Engineer: This nanobody covers a patch of helices and loops on a transglutaminase domain-containing protein from Lachnospiraceae.

The target sequence is MVPGFSGDMEEVNAFARYVYQNYDYTGRLLLSYLPSNVQGQYILQVRLDNPGEIYRMQEAVESELIRFSRTLDGMAERDKVIAINGWIAANAVYDTTLEKSSCYSNIMEGTSTCNGYARAFLALCSYSGIICENVRGYTDGKLHMWNRVKLGDGWEYVDVTWNSMAGSDRWLLVLEARMRMDHVW

The starting binder is QVQLVESGGGLVQAGGSLRLSCAASGRSISTYKMAWFRQAPGKEREFVAAVSTSGGTSYADSVKGRFTISRDNAKNTVFLQMNSLKPEDTAVYYCAAHSFEGYGGGSSVERYWGQGTQVTVSS

This is the structural model for those sequences.
């Protein structure tokens, strides 16, 4: 939270990164920002090249996220995660041009890099009341992003990107030891 | 359970075009991610193109700009338009359907294959 922030500009940047990763579904809302301190108030200025379009895209993807998450109401948490993984995996294909990395591109355009898959998964978990985090690391020496969810007392891992690409559930709700066999973080 | 039947293969000269069709029956393809794979003699089956349930498409690098995958859910059919064909495109082409439904209670991802259609590109 920015109000009551007693630290330094790095804490403001960390907050901006958190908002960007978790809530900037188009990847365009906080793409360009400038933090400053004016008379003890921290200010984040944002530059929007087409704010009307950005707003409409943000609303559209948010509406779709809400729509799908409501279809899961009443399910057990584990079953919700399974459904979220399956829906994203069917709804999108991997973007081999590496240009599309947003939740919007994954959900609304049906294609994205691993970042878009992980961000879409995180967003749907959030709307579904499931504690979820993005996990950044490496696979075969290349940067990669996936997720983990808290179910009961423990964390379980999901790589929706790899599940979608392989047409499998091999990386669905797996324990850390199994995940570390092919993921480094 | 879905059944897939490919058609439209044949012999074509380099630089030519073919359009492959994959007719599905038994189930609507509207909930399936659809794909084309190919297998040349002595090689492993390789990915060619995919189209998601929302219409997103992906292509192998070797076919980008030359091949186009599309789906027509009303006709329960998937197409592969192949332009600027090369002798290296010679293979049996397979249609595939992937279902991610049926989770919960032990169901896993279901994958279905057609029988394949031969494409031969002569120089």
């Amino acid at each position: 939270m920015v109000p009551g922030f007693s630290g330094d500009m790095e804490e403001v940047n960390a907050f901006a990164r958190y908002v960007y990763q978790n809530y900037d579904y188009t990847g365009r809302l906080l793409l360009s920002y400038l933090p400053s301190n004016v008379q003890g108030q921290y200010i984040l200025q944002v530059r929007l090249d087409n704010p009307g379009e950005i707003y409409r895209m943000q609303e559209a993807v948010e509406s779709e996220l809400i729509r799908f998450s409501r279809t899961l109401d009443g399910m057990a948490e584990r079953d919700k995660v399974i459904a979220i993984n399956g829906w994203i995996a069917a709804n999108a294909v991997y973007d081999t041009t590496l240009e599309k990395s947003s939740c919007y591109s994954n959900i609304m355009e049906g294609t994205s890099t691993c970042n878009g898959y992980a961000r879409a998964f995180l967003a749907l978990c959030s709307y579904s009341g499931i504690i979820c985090e993005n996990v950044r690391g490496y696979t075969d020496g290349k940067l990669h992003m996936w997720n983990r969810v808290k179910l009961g007392d423990g964390w379980e891992y999901v790589d929706v990107t790899w599940n979608s690409m392989a047409g499998s559930d091999r990386w669905l709700l797996v324990l850390e030891a199994r995940m570390r066999m092919d993921h480094v973080w | 359970q879905v059944q897939l039947v490919e058609s439209g293969g044949g012999l074509v000269q380099a630089g030519g075009s073919l359009r492959l069709s994959c007719a599905a029956s038994g189930r609507s393809i509207s909930t399936y991610k659809m794909a084309w794979f190919r297998q040349a003699p002595g090689k492993e089956r390789e990915f060619v193109a995919a189209v998601s349930t929302s219409g997103g498409t992906s292509y192998a690098d070797s076919v980008k700009g030359r091949f186009t995958i599309s789906r027509d859910n009303a006709k329960n059919t998937v197409f592969l338009q192949m332009n600027s064909l090369k002798p290296e495109d010679t293979a049996v082409y397979y249609c595939a359907a992937h279902s991610f439904e049926g989770y919960g209670g032990g169901s896993s991802v279901e994958r279905y294959w057609g029988q394949g259609t031969q494409v031969t590109v002569s120089s």

Analyst: All structures and effects here are computed, and none rests on a binding measurement. Numbering is sequential along each chain, not an antibody scheme.

Engineer: Does S52N in CDR2 make the binder bind better?

Analyst: No, it is predicted to bind worse than the start. Ser52 hydrogen-bonds to the backbone of target Asn91 and rests against Asn91 and Ala92. With asparagine there is no reliable pose, perhaps because the larger amide doesn't fit this arrangement.

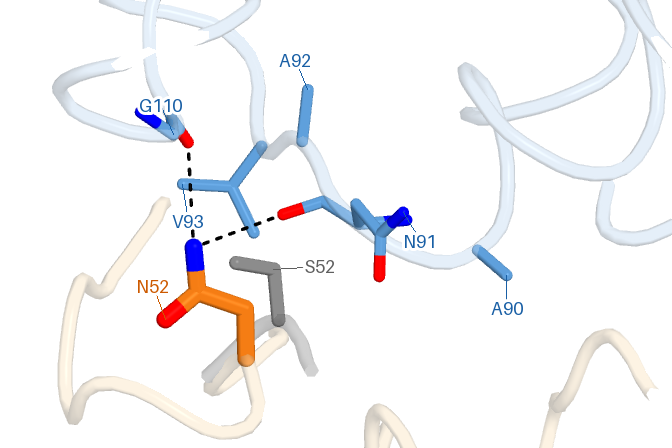
S52N near target Asn91 and Ala92, with the old side chain gray, the new one orange and target residues blue. Here and below, any dashes link polar atoms that lie close in one sampled model; the text follows the consensus of the predictions, so the two can differ.

Engineer: How does A50R, also in CDR2, change predicted affinity?

Analyst: It falls sharply. Ala50 only grazes target Val93, and the arginine variant cannot be placed with confidence. A long, charged side chain may have no room there.

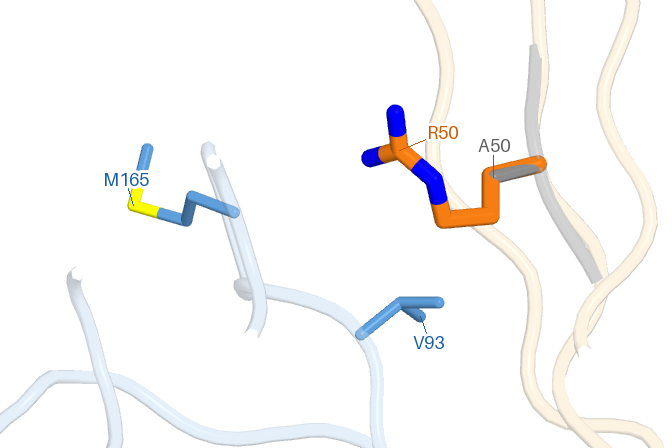
A50R laid onto the earlier pose, near target Val93 and Met165.

Engineer: Would you expect K33M in CDR1, with F100W and V109Y in CDR3, to help engagement?

Analyst: No, they should hinder it greatly. Lys33 hydrogen-bonds to target Ala89, Ala92 and Ser164, which methionine's side chain cannot do. Phe100 lies against the target helix around Gly86, and Val109 against target Gly167 and Ser168; both become bulkier. No trustworthy pose emerges, and the blame cannot be apportioned.

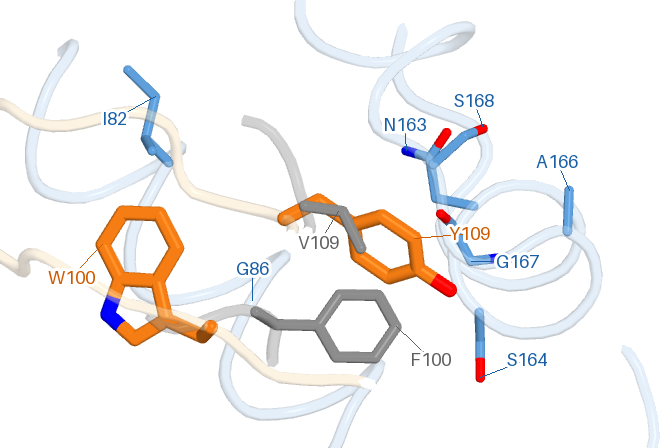
F100W and V109Y laid onto the earlier pose, near target Gly86, Ser164, Gly167 and Ser168.

Engineer: With S54K and G56R in CDR2 and S108N in CDR3, does the binder become less sticky?

Analyst: No, it is predicted to be stickier, and all three carry forward. Position 54 trades a hydrogen bond to the backbone of target Asn91 for contact with Met108 and Glu109. Arg56 lies along target Glu109 and Thr111, where glycine hardly reached. Ser108 brushed target Asp169, while Asn108 has no lasting contact.

The pose also shifts. Binder Phe100 gains target Phe68 and Ala83, framework Phe37 meets target Ala166, and Ser52 loses its hold on Asn91 and Ala92. Long, positive side chains plausibly suit the area around Glu109, but no single substitution can take the credit.

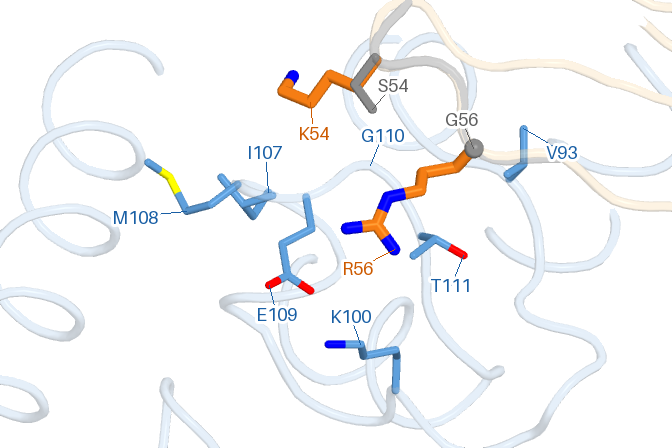
S54K and G56R near target Met108, Glu109 and Thr111, with the old binder laid onto the new pose.

Engineer: Do S58G and Y59F in CDR2, plus S99F in CDR3, improve on that design?

Analyst: No, predicted binding is far worse. Ser58 touches target Val93 and hydrogen-bonds to the backbone of Tyr94; glycine gives up the bond and most of the contact. Positions 59 and 99 still only skim target Thr96 and Ala90, respectively. Framework Lys64 loses its hydrogen bond to Thr96, though Phe37 gains target Met165 and Gly167. The lost bonds are plausible causes, but the substitutions aren't separated.

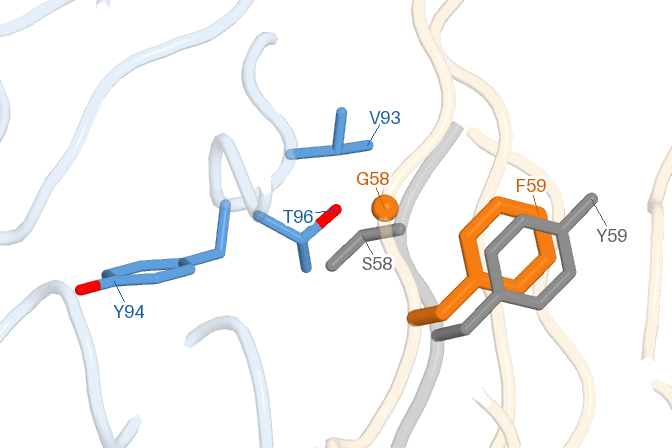
S58G and Y59F beside target Val93, Tyr94 and Thr96.

Engineer: Describe the effect of S107F in CDR3.

Analyst: Predicted affinity rises substantially, making this the best design so far. Serine scarcely reaches target Met75, Ile82 and Ala83, whereas phenylalanine settles against them. The ring probably covers a hydrophobic patch that a small polar residue leaves exposed. Binder Phe37 also picks up target Met165.

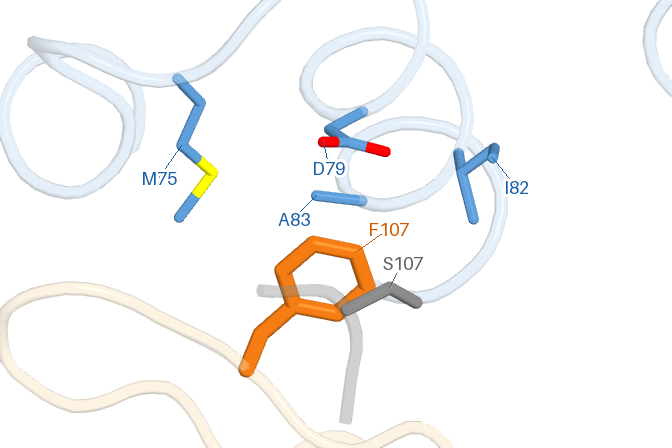
S107F beside target Met75, Ile82 and Ala83.

Engineer: With Phe107 kept, should S99D help?

Analyst: No, it should hinder engagement severely. Ser99 has only a faint contact with target Ala90, and aspartate keeps no stable one. The pose moves, and binder Phe37 loses target Met165. The direct contacts explain little; the charge may disturb CDR3's shape.

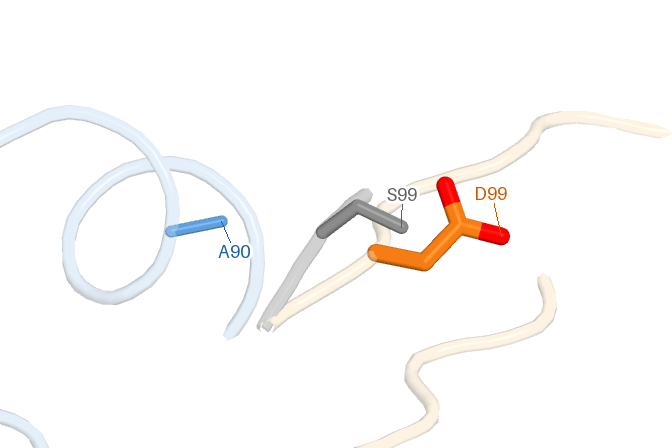
S99D near target Ala90.

Engineer: Does K33G make the binder less sticky?

Analyst: Yes, far less in the prediction, with no dependable pose. Lys33 hydrogen-bonds to Ser164 and the backbones of Ala89 and Ala92 on the target, while lying against Ala90 and Val93. Its amine suits backbone carbonyls and its carbon chain suits those nonpolar neighbours. Glycine offers neither, so this looks like the loss of an anchor.

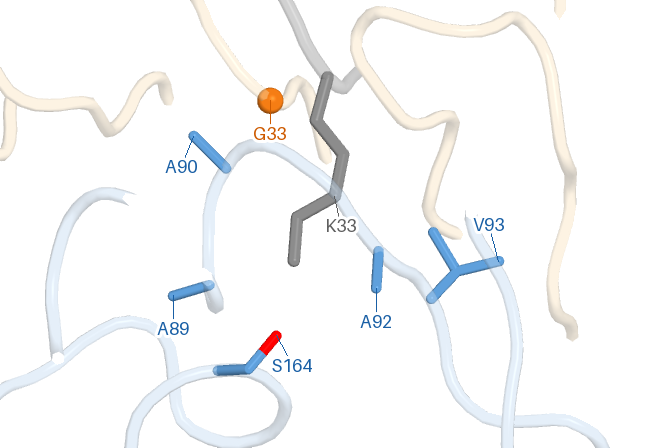
K33G among target Ala89, Ala90, Ala92, Val93 and Ser164.

Engineer: Does going back to glycine with R56G improve binding?

Analyst: No, modelled binding is much worse, and the binder's placement becomes uncertain. Arg56 sits close to the like charge of target Lys100, but its contact with Glu109 and Thr111 apparently outweighs any repulsion. The present design seems to depend on that arginine.

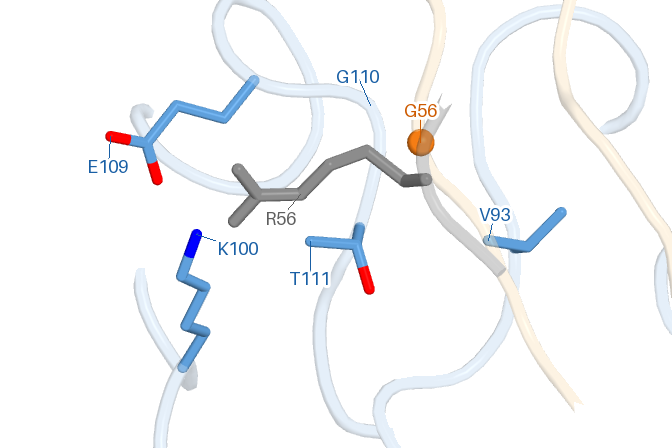
R56G near target Lys100, Glu109 and Thr111.

Engineer: What does F100L do to predicted affinity?

Analyst: It drops steeply. Binder Phe100 spans target Phe68, Ala83, Gly86 and Trp87, while leucine reaches only Phe68 and Trp87. Being hydrophobic seems insufficient: the broad ring probably fills the space over the small alanine and glycine as well.

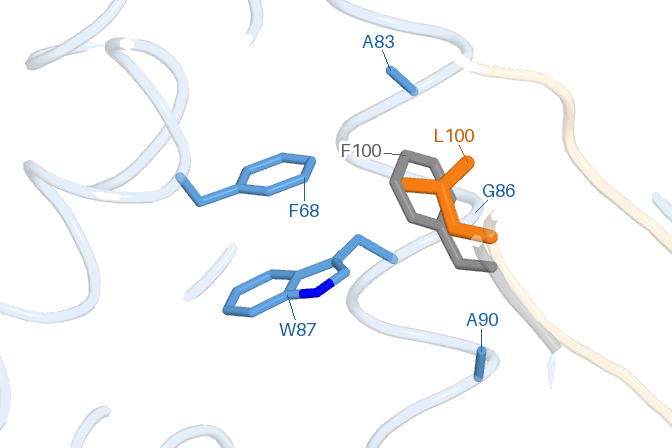
F100L beside target Phe68, Ala83, Gly86 and Trp87.

Engineer: Would you expect S58D to help?

Analyst: No, it should be a major hindrance. Aspartate keeps serine's contact with target Val93 and Tyr94 but loses the hydrogen bond to Tyr94's backbone. A likely reason is that a hydroxyl can donate a hydrogen bond and a carboxylate cannot. Binder Arg56 gains a bond to the backbone of target Glu109, which doesn't compensate.

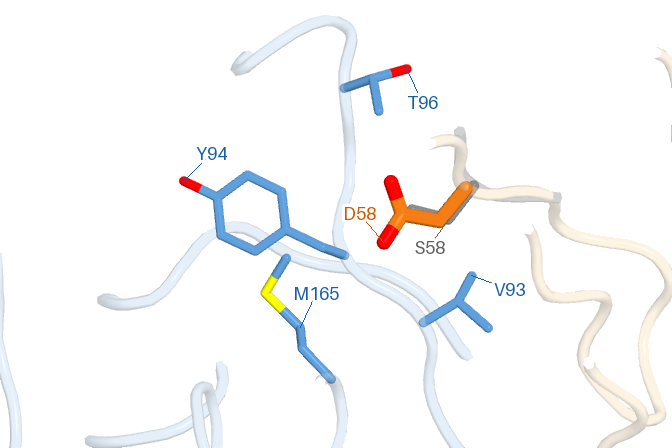
S58D beside target Val93, Tyr94 and Thr96.

Engineer: Is the Y59E variant less sticky?

Analyst: No, it is predicted to be about equally sticky, and Tyr59 stays. Both tyrosine and glutamate just brush target Thr96. Tolerating such different chemistry suggests that this side chain contributes little to the interface.

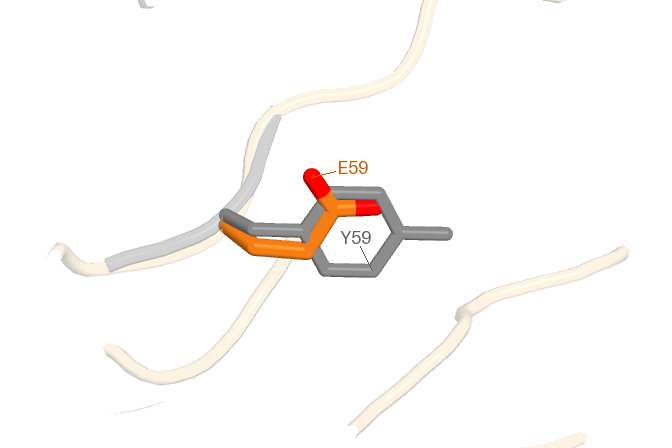
Y59E, with no target residue close enough to be drawn.

Engineer: Does V109L give better binding?

Analyst: No, predicted binding is worse. In the current pose, binder Val109 has only marginal contact with target Gly86. Leucine presses against it, and Arg56 again bonds to the backbone of target Glu109. These added contacts don't explain the decline.

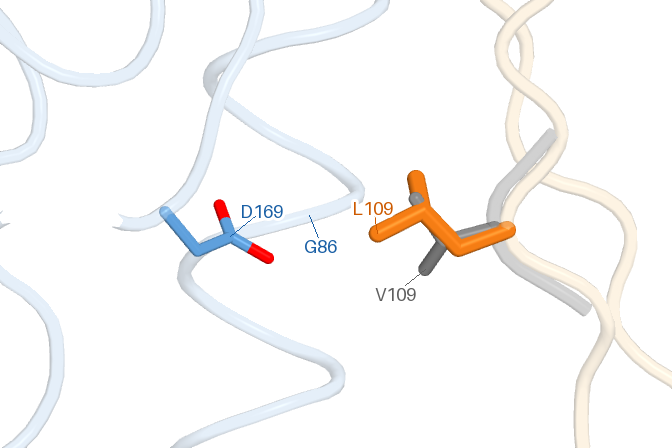
V109L near target Gly86 and Asp169.

Engineer: Describe the change in affinity with S52P.

Analyst: The prediction is a large fall. Ser52 now sits loosely by target Asn91, Val93 and Gly110, and proline makes firmer contact with Val93. Binder Arg56 leaves target Thr111 and forms salt bridges with target Asp95 and Glu99. Proline's rigid backbone may distort CDR2 at a cost those bridges cannot repay.

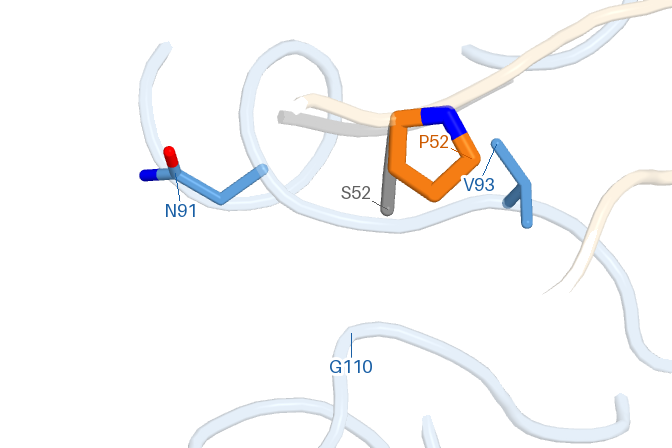
S52P beside target Asn91, Val93 and Gly110.

Engineer: Should S58I help the binder engage?

Analyst: No, engagement should suffer badly, and no convincing pose is found. Isoleucine might seem a match for target Val93 and Tyr94, but it is bulkier than serine and has no hydroxyl for Tyr94's backbone. Together with the glycine and aspartate variants, this suggests the site needs a small hydrogen-bond donor.

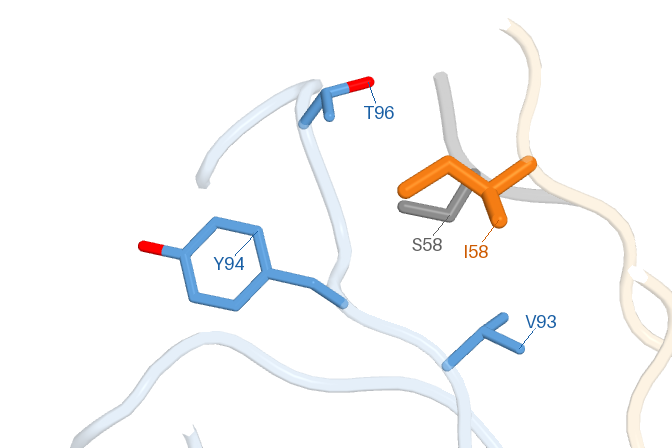
S58I beside target Val93, Tyr94 and Thr96.

Engineer: Do R56T, S99D and F107L together make it less sticky?

Analyst: Yes, it is predicted to be much less sticky, and the pose is unresolved. Threonine shortens the side chain that reaches target Glu109 and Thr111, and leucine replaces the ring on target Met75, Ile82 and Ala83. Since S99D is very damaging alone, this says little about the other two.

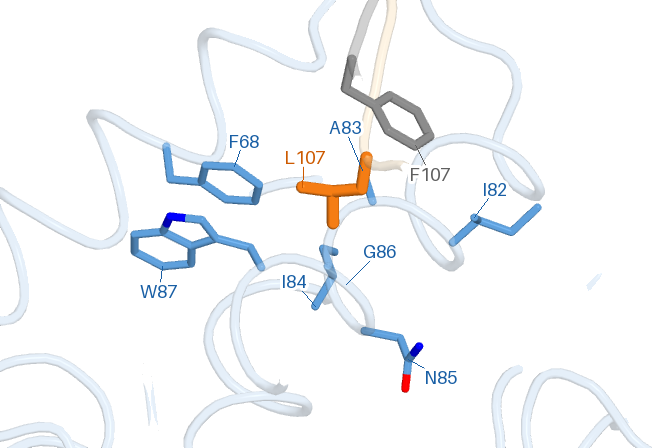
F107L laid onto the earlier pose, near target Phe68, Ile82 and Ala83.

Engineer: Does S52N improve binding when made in the best design so far?

Analyst: Yes, predicted binding goes up, and it is kept. Where serine sits loosely, asparagine hydrogen-bonds to the backbones of target Asn91 and Gly110 and rests against Val93. Binder Arg56 also bonds to the backbone of target Glu109.

The same substitution hurts the starting design, where Ser52 already holds Asn91. The intervening pose shift probably opens a gap that the longer amide can bridge.

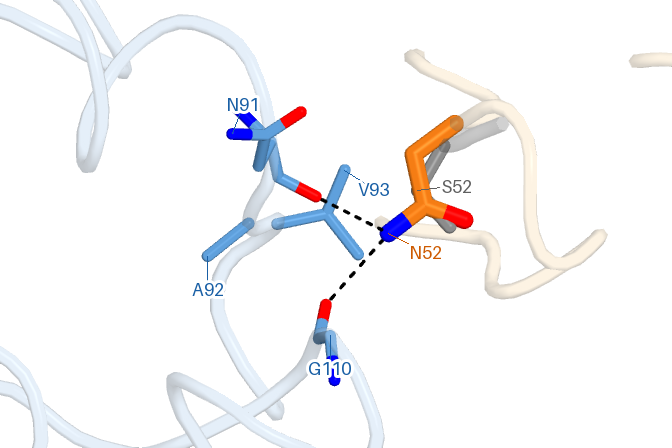
S52N beside target Asn91, Val93 and Gly110.

Engineer: Which design is best overall?

Analyst: That one, carrying S52N, S54K, G56R, S107F and S108N. It is predicted to bind far better than the start, with a confidently modelled interface.

Its sequence is QVQLVESGGGLVQAGGSLRLSCAASGRSISTYKMAWFRQAPGKEREFVAAVNTKGRTSYADSVKGRFTISRDNAKNTVFLQMNSLKPEDTAVYYCAAHSFEGYGGGFNVERYWGQGTQVTVSS

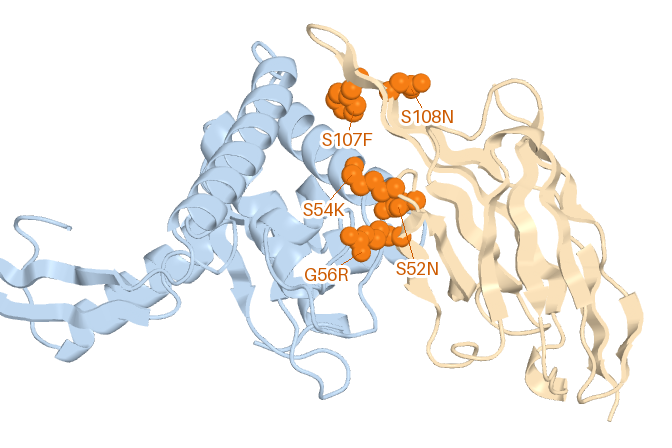
The final complex, with the target pale blue, the binder pale orange and side chains that differ from the start as orange spheres.

Engineer: So what does this target want from a binder?

Analyst: The predictions favor phenylalanines in CDR3 against its hydrophobic surface: binder Phe100 over target Phe68, Ala83, Gly86 and Trp87, and Phe107 over Met75, Ile82 and Ala83. They also favor hydrogen-bond donors of the right length facing the target's backbone: Lys33 for Ala89 and Ala92, Ser58 for Tyr94 and, in the shifted pose, Asn52 for Asn91 and Gly110. Arg56 supplies a long side chain along target Glu109 and Thr111, with Lys54 alongside, though the lysine's own contribution is unknown.

Other contacts are modelled but untested by substitution. Binder Phe37 and Phe47 meet target Met165, and binder Glu44 and Arg111 form salt bridges with target Arg170 and Asp169, respectively.

The predictions argue against stripping the side chain from binder position 33 or 56, shrinking Phe100 or replacing Ser58. They also disfavor arginine at 50, proline at 52, aspartate at 99 and leucine at 109. Extra contacts alone don't guarantee a predicted gain, and a side chain's value can change when the pose does.